# Editing a nanobody against an ester cyclase

The target is an ester cyclase from a Candidatus Rokubacteria bacterium.

Target sequence: MPESENKALVRRLLEELRDGWHPATIEKYFAPDYQRHLTATSTPLTRDEQRQRAIRLRVAFPDAQATLEDIFAEGDRVAYRLTIRGTHTGEFLGVPAAGRRVAVSFIAIVRIVDGKLVEEWGGLDQPDLIRQMRGSPSAS

Starting nanobody, numbered sequentially like the target: EVQLQASGGGLVQAGGSLRLSCAASRSLSSLPYMGWYRQAPGKQRELVASIWRSGSLLYPDSVKGRFAISRDNAENTVYLQMNSLKPEDTAVYYCNTLLDDGESFWGQGTQVTVSS

Here is the predicted structure of the unmutated complex.
């Protein structure tokens, strides 16, 4: 696939996900055998597990919005960087909601085959998100 | 799909009160979350009150003690009671809900203007 088509696919996916992680969107953009690698050693997430994880984030941050900061393609891979901003409104990662605004980095690489995502690596900067949810000052 | 209709905005003197309403097109008991947000010109949209189906409430410090969110299941309506209004409360106010699958819906805004 041309690299420009793969970038356009990712842009469209990100736009559609703004409205939620609908099953129809999942079928449209994610391969049935999609795998997401959260760490080098853990069992990858399935398509449905990724959807459920994304729903938990949305519920905790109902006003969350993502800004696409960078997007690159090489071969069958797209790398992208988002800033995700929202208000910590529901319990998340064991932290009770206190209504703090957060802005967290999200960096991922996706592999695309036949117009669908088949693999993904990366994600949220969870330590920074937890610090912001708790209102902890930056280490100095 | 959920339609939300926000109303009750207007012009009010500082120290006054307003009550905003958000009517939902679906039973409130089927909605896990309702939130009120506001956006002033040149500023980001910010949460001012939320209520979960469980009864959990959240207010940011800027409005805590002055604003109160409540729901009326019989009228399918969520309210925002705003007391002790200040000029800095001037904004367009929006209501928002989620479905259990995280799908998000926003109402049209209602203008609140607080004069000094």
């Amino acid at each position: 696939m041309p690299e420009s088509e793969n970038k356009a696919l990712v842009r469209r996916l990100l736009e559609e996900l703004r409205d939620g992680w609908h099953p129809a969107t999942i079928e449209k953009y994610f391969a049935p055998d999609y795998q997401r690698h959260l760490t080098a050693t853990s069992t990858p997430l399935t398509r449905d597990e990724q959807r459920q994880r994304a729903i938990r984030l949305r519920v905790a941050f109902p006003d969350a919005q993502a800004t696409l900061e960078d997007i690159f393609a090489e071969g069958d891979r797209v790398a992208y960087r988002l800033t995700i901003r929202g208000t910590h409104t529901g319990e998340f990662l064991g932290v009770p909601a206190a209504g703090r605004r957060v802005a967290v980095s999200f960096i991922a690489i996706v592999r695309i085959v036949d117009g669908k995502l088949v693999e993904e690596w990366g994600g949220l900067d969870q330590p920074d998100l937890i610090r912001q949810m708790r209102g902890s000052p930056s280490a100095s | 799909e959920v339609q939300l209709q926000a109303s009750g905005g207007g012009l009010v003197q500082a120290g006054g009160s307003l009550r905003l309403s958000c009517a939902a097109s679906r039973s409130l008991s089927s909605l896990p979350y309702m939130g009120w947000y506001r956006q002033a010109p040149g500023k980001q949209r910010e949460l001012v009150a939320s209520i979960w189906r469980s009864g959990s409430l959240l207010y940011p410090d800027s409005v805590k003690g002055r604003f109160a969110i409540s729901r009326d299941n019989a009228e399918n309506t969520v309210y925002l009671q705003m007391n002790s209004l200040k000029p800095e409360d001037t904004a367009v106010y929006y209501c928002n809900t989620l479905l259990d699958d995280g799908e998000s819906f926003w109402g049209q805004g209602t203008q609140v203007t607080v004069s000094s």

All structures and binding changes here are computed by a model rather than measured.

## Candidate 1

What happens with Y33M/L58S, in the binder's CDR1 and CDR2?

Result: The candidate scores far below the starting design, which remains the baseline. There, binder Tyr33 rests against target Pro62 and Thr89, while binder Leu58 covers target Thr89, Ala97, Ala98 and Gly99. The variant cannot be placed reliably. Losing an aromatic ring and a hydrophobic side chain together probably leaves this surface poorly covered.

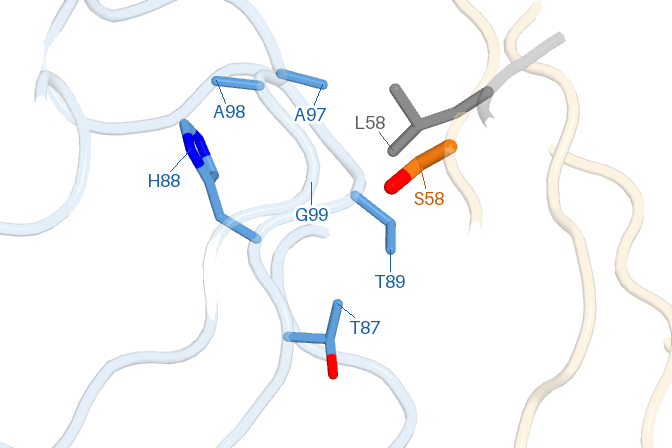
L58S near target Thr89, Ala97, Ala98 and Gly99, with the old side chain gray, the new one orange and target residues blue. Throughout, dashed lines are the polar contacts of just the one model drawn; only those that persist from model to model count as bonds in the text.

## Candidate 2

How does P32L/L57T/L99R, one edit in each CDR, compare?

Result: It is predicted to bind better and becomes the baseline. Binder Leu32 grazes target Val59, which the proline did not steadily reach, while positions 57 and 99 make no lasting contact before or after. Binder Ser104 gains a backbone-to-backbone hydrogen bond with target Asp19, and binder Glu103 loses its hydrogen bond and packing with target His22. A small shift of CDR3 may contribute, but no single edit can take the credit.

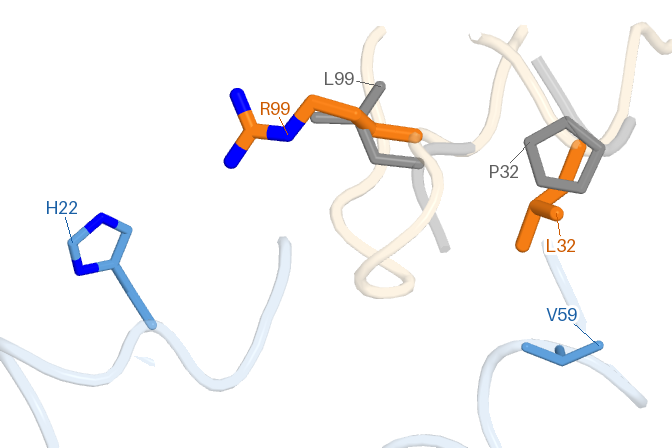
P32L and L99R, with target His22 and Val59.

## Candidate 3

What does Y33V/W52K do in CDR1 and CDR2?

Result: Predicted binding is much weaker, and the baseline stays. Binder Trp52 normally lies against target Val59, Thr89 and Gly90 and hydrogen-bonds to the Thr89 backbone. Lysine lacks that broad ring, and valine has less reach than Tyr33. With both aromatics gone, the model finds no dependable binding arrangement.

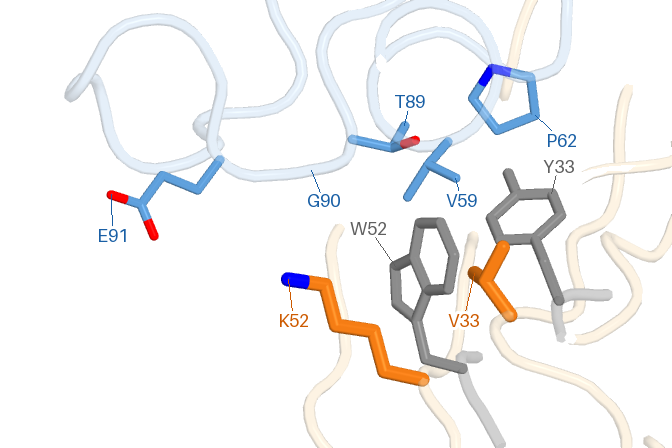
W52K and Y33V near target Val59, Pro62, Thr89 and Gly90.

## Candidate 4

How does the binder fare with S50T/G102K, in CDR2 and CDR3?

Result: It scores far below the baseline, so neither edit is kept. Binder Ser50 only brushes target Thr89, and binder Gly102 sits lightly against target Asp19, Ile55 and Arg58. The variant's position is uncertain. Lysine might crowd the target helix or repel Arg58, though the added methyl at position 50 could also matter.

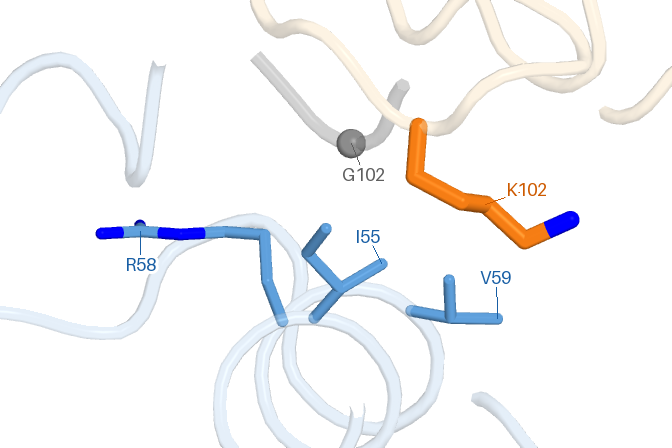
G102K beside target Ile55, Arg58 and Val59.

## Candidate 5

What follows from E103Y/S104N, two neighbouring edits in CDR3?

Result: The pair is predicted to be harmless, scoring about level with the baseline, and is not adopted. Binder Tyr103 presses against target Asp19, Gly20 and His22, which the glutamate only skimmed. Binder Asn104 keeps the backbone bond to target Asp19, packs against that residue and adds a hydrogen bond to the target Pro62 backbone. More contacts do not necessarily improve a prediction.

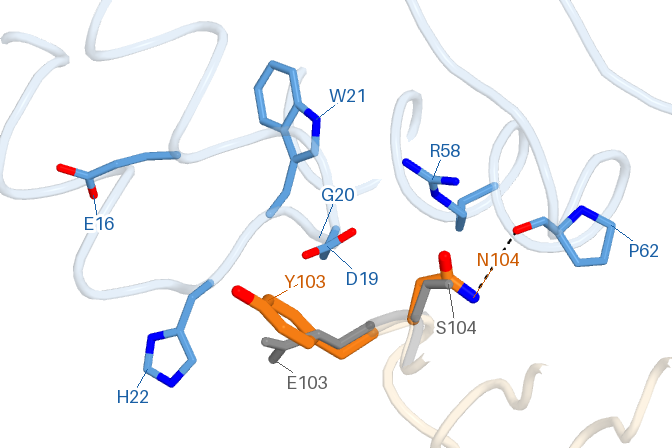
S104N and E103Y near target Asp19, Gly20, His22 and Pro62.

## Candidate 6

What is the effect of Y33D/L58K, in CDR1 and CDR2?

Result: The edits are predicted to be very harmful and are dropped. Binder Tyr33 and Leu58 cover an uncharged target patch formed by Pro62, Thr89, Ala98 and Gly99. No trustworthy complex emerges for the variant, plausibly because burying charges there strips away their water without offering a partner.

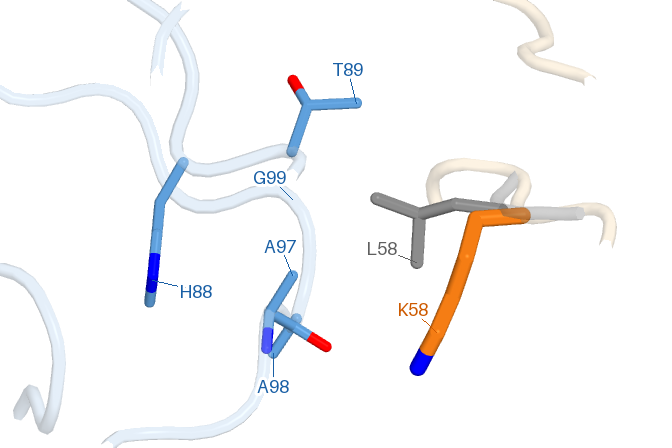
L58K laid onto the baseline's pose, near target Thr89, Ala98 and Gly99.

## Candidate 7

Where does Y33T/L58D/L98K, spanning the three CDRs, land?

Result: It lands far below the baseline and is set aside, with no reliable placement. Besides disturbing the same patch, it replaces binder Leu98, which lies against target Arg58, Val59 and Pro62. Three largely nonpolar contacts give way to polar or charged groups, and their separate costs are unknown.

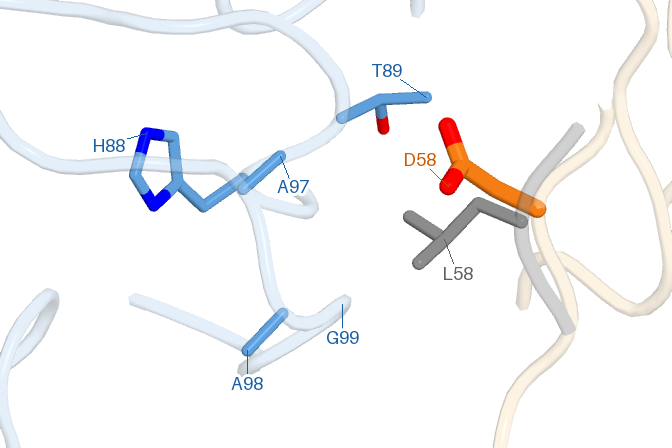
L58D laid onto the baseline's pose, near target Thr89, Ala98 and Gly99.

## Candidate 8

How does L32M/W52T, in CDR1 and CDR2, affect the design?

Result: The nanobody is predicted to bind far more weakly, and the baseline holds. The model cannot settle how the two proteins meet. Binder Leu32 has only a glancing contact with target Val59, and methionine is similarly hydrophobic. The likelier cause is the loss of binder Trp52, since threonine could hardly span target Val59, Thr89 and Gly90.

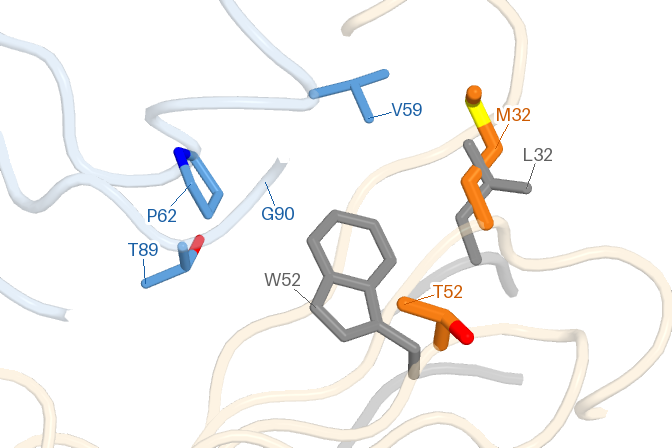
W52T and L32M near target Val59, Thr89 and Gly90.

## Candidate 9

What about L32K/S54D/S56N, with one edit in CDR1 and two in CDR2?

Result: This candidate scores far below the baseline and is discarded. Neither binder serine has a steady target contact, and binder Leu32 only grazes target Val59. A charge beside that valine or a changed CDR2 shape could be responsible, but the variant has no dependable pose and the old contacts explain little.

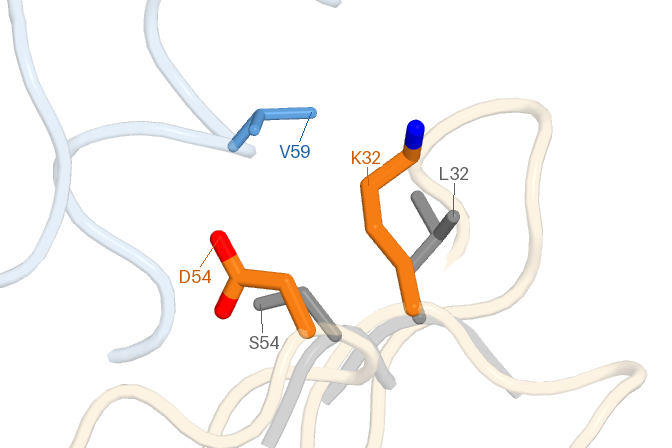
L32K and S54D, with target Val59.

## Candidate 10

What comes of L98A/S104T, both in CDR3?

Result: Predicted binding is far worse, so the baseline is unchanged. Binder Ala98 gives up the leucine's packing with target Arg58 and Val59 and scarcely reaches Pro62. Binder Thr104 hydrogen-bonds to target Arg58 and touches Pro62, but the backbone bond to target Asp19 disappears. Binder Trp52 also loses target Val59, suggesting that the disturbance spreads beyond CDR3.

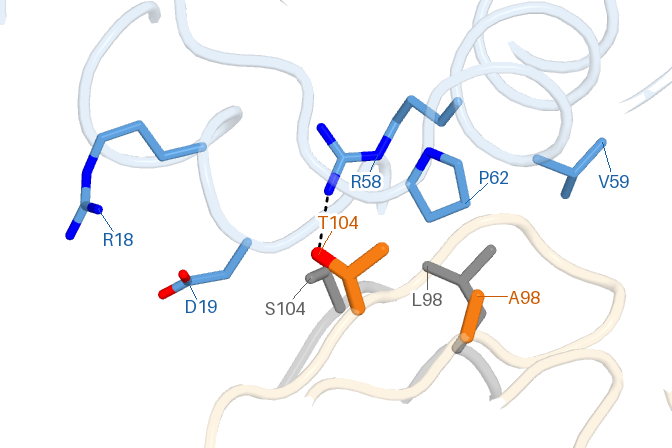
S104T and L98A near target Asp19, Arg58, Val59 and Pro62.

## Candidate 11

How does the CDR3 pair N96Q/S104G perform?

Result: It is predicted to bind more tightly, and both edits enter the baseline. Binder Asn96 only just reached target Pro62, whereas glutamine, one methylene longer, packs against it and hydrogen-bonds to its backbone. Binder Gly104 keeps the bond to target Asp19, which needs no side chain. Binder Leu32 also settles onto target Val59, and binder Glu103 regains its hydrogen bond and packing with target His22. Glutamine's reach is a plausible cause, though it is not tested alone.

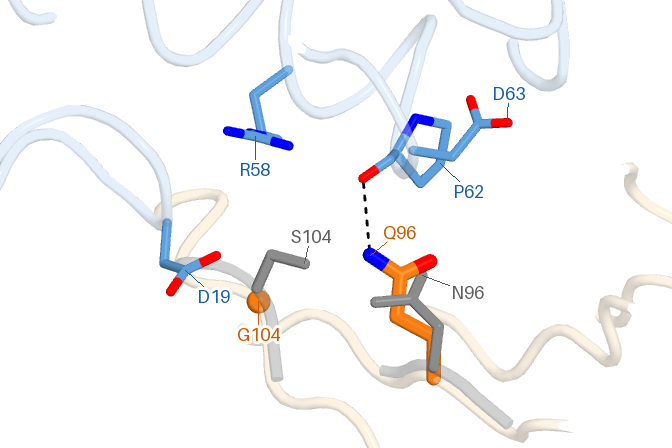
S104G and N96Q near target Asp19, Pro62 and Asp63.

## Candidate 12

What does L98Y/G102Q bring to CDR3?

Result: The pair is predicted to be very harmful and is not carried forward. In the baseline, binder Leu98 fits against target Arg58 and Pro62, and binder Gly102 skims target Asp19, Ile55, Arg58 and Val59. Both replacements are larger and may overfill this space, although the variant's placement is too uncertain to show a clash.

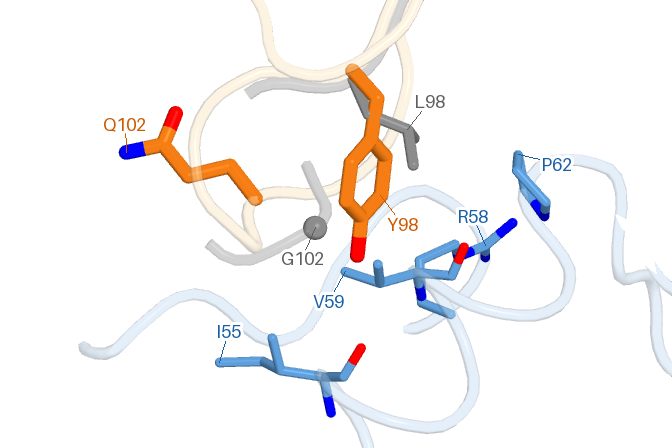
L98Y and G102Q laid onto the baseline's pose, near target Ile55, Arg58, Val59 and Pro62.

## Candidate 13

How does D101I/G102A, also in CDR3, compare?

Result: It scores below the baseline, which stays. Binder Asp101 lightly touched target Arg51 and Ile55, whereas the isoleucine leans on target His22. Binder Ala102 packs against target Arg58. Meanwhile, three binder residues lose target contacts: Leu32 with Val59, Leu98 with Arg58, and Gly104 its backbone bond with Asp19. The new packing seems to come at the price of displacing the loop.

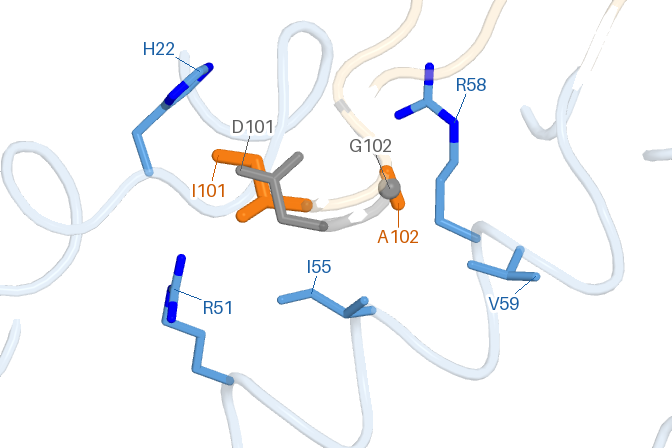
G102A and D101I near target His22, Arg51, Ile55 and Arg58.

## Candidate 14

What happens when E103R/G104S is made in CDR3?

Result: The candidate is predicted to bind better and becomes the baseline. Binder Arg103 still packs against target His22, without the glutamate's hydrogen bond. Binder Ser104, the original residue, keeps the backbone bond to target Asp19 and adds packing there. In the binder framework, the Arg45 backbone gains a hydrogen bond to target Arg101. A positive charge may suit the area around target Asp19, but the two edits cannot be separated.

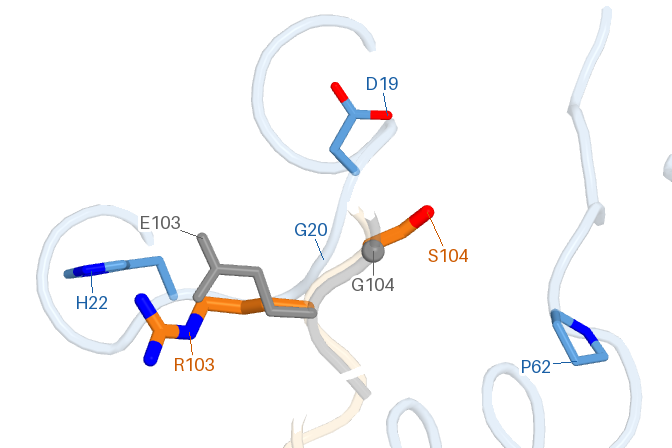
E103R and G104S near target Asp19, Gly20 and His22.

## Candidate 15

What does the CDR3 pair D101H/R103V do?

Result: It scores far below the baseline and is dropped. In that baseline, binder Asp101 forms a salt bridge with target Arg51, while histidine only brushes target His22, Arg51 and Ile55. Binder Val103 packs against target Gly20 and His22, but binder Leu32 loses target Val59 and binder Arg45 loses its bond to target Arg101. The missing charge pair probably contributes.

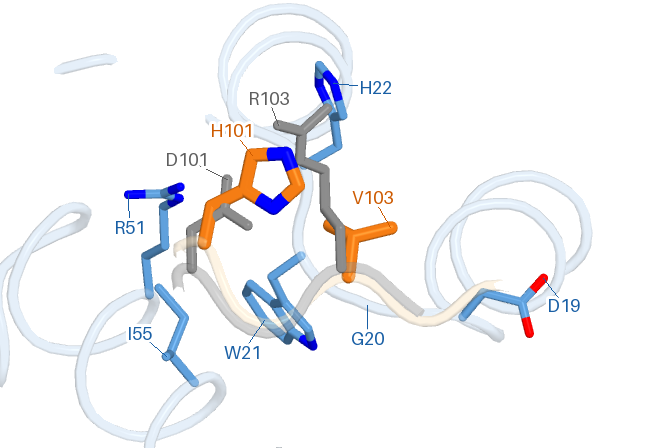
R103V and D101H near target Gly20, His22, Arg51 and Ile55.

## What the predictions favor

The best design is candidate 14, which has a confidently modelled interface and is predicted to bind far better than the start. It carries P32L/L57T/N96Q/L99R/E103R, with position 104 back at serine.

Final sequence: EVQLQASGGGLVQAGGSLRLSCAASRSLSSLLYMGWYRQAPGKQRELVASIWRSGSTLYPDSVKGRFAISRDNAENTVYLQMNSLKPEDTAVYYCQTLRDDGRSFWGQGTQVTVSS

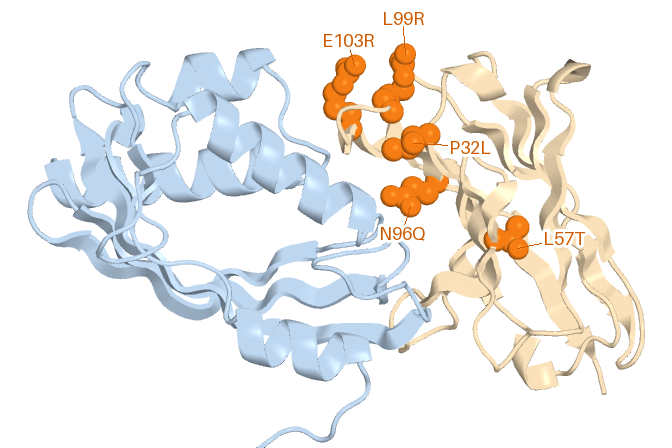
The final complex, with the target pale blue, the binder pale orange and side chains that differ from the start as orange spheres.

The predictions favor aromatic and hydrophobic cover for the target surface around Val59, Pro62, Thr89 and Ala98, supplied by binder Leu32, Tyr33, Trp52, Leu58 and Leu98. The unedited framework supports this core: binder Tyr37 and Trp106 meet target Asp63, Leu47 meets target Thr87, and Gln44 and Arg45 hydrogen-bond to target Arg101.

In CDR3, they favor binder Gln96 reaching the target Pro62 backbone, an acidic residue at 101 facing target Arg51, and glycine at 102 beside the target helix. Position 103 accepts several long or large side chains near target His22, with arginine in the best design. At 104, serine, glycine and asparagine all preserve the backbone bond to target Asp19.

Since every candidate combines edits, the cautions are inferences. The predictions argue against shrinking or charging the hydrophobic core, enlarging binder Leu98 or Gly102, replacing binder Asp101, and adding local packing at the expense of contacts elsewhere.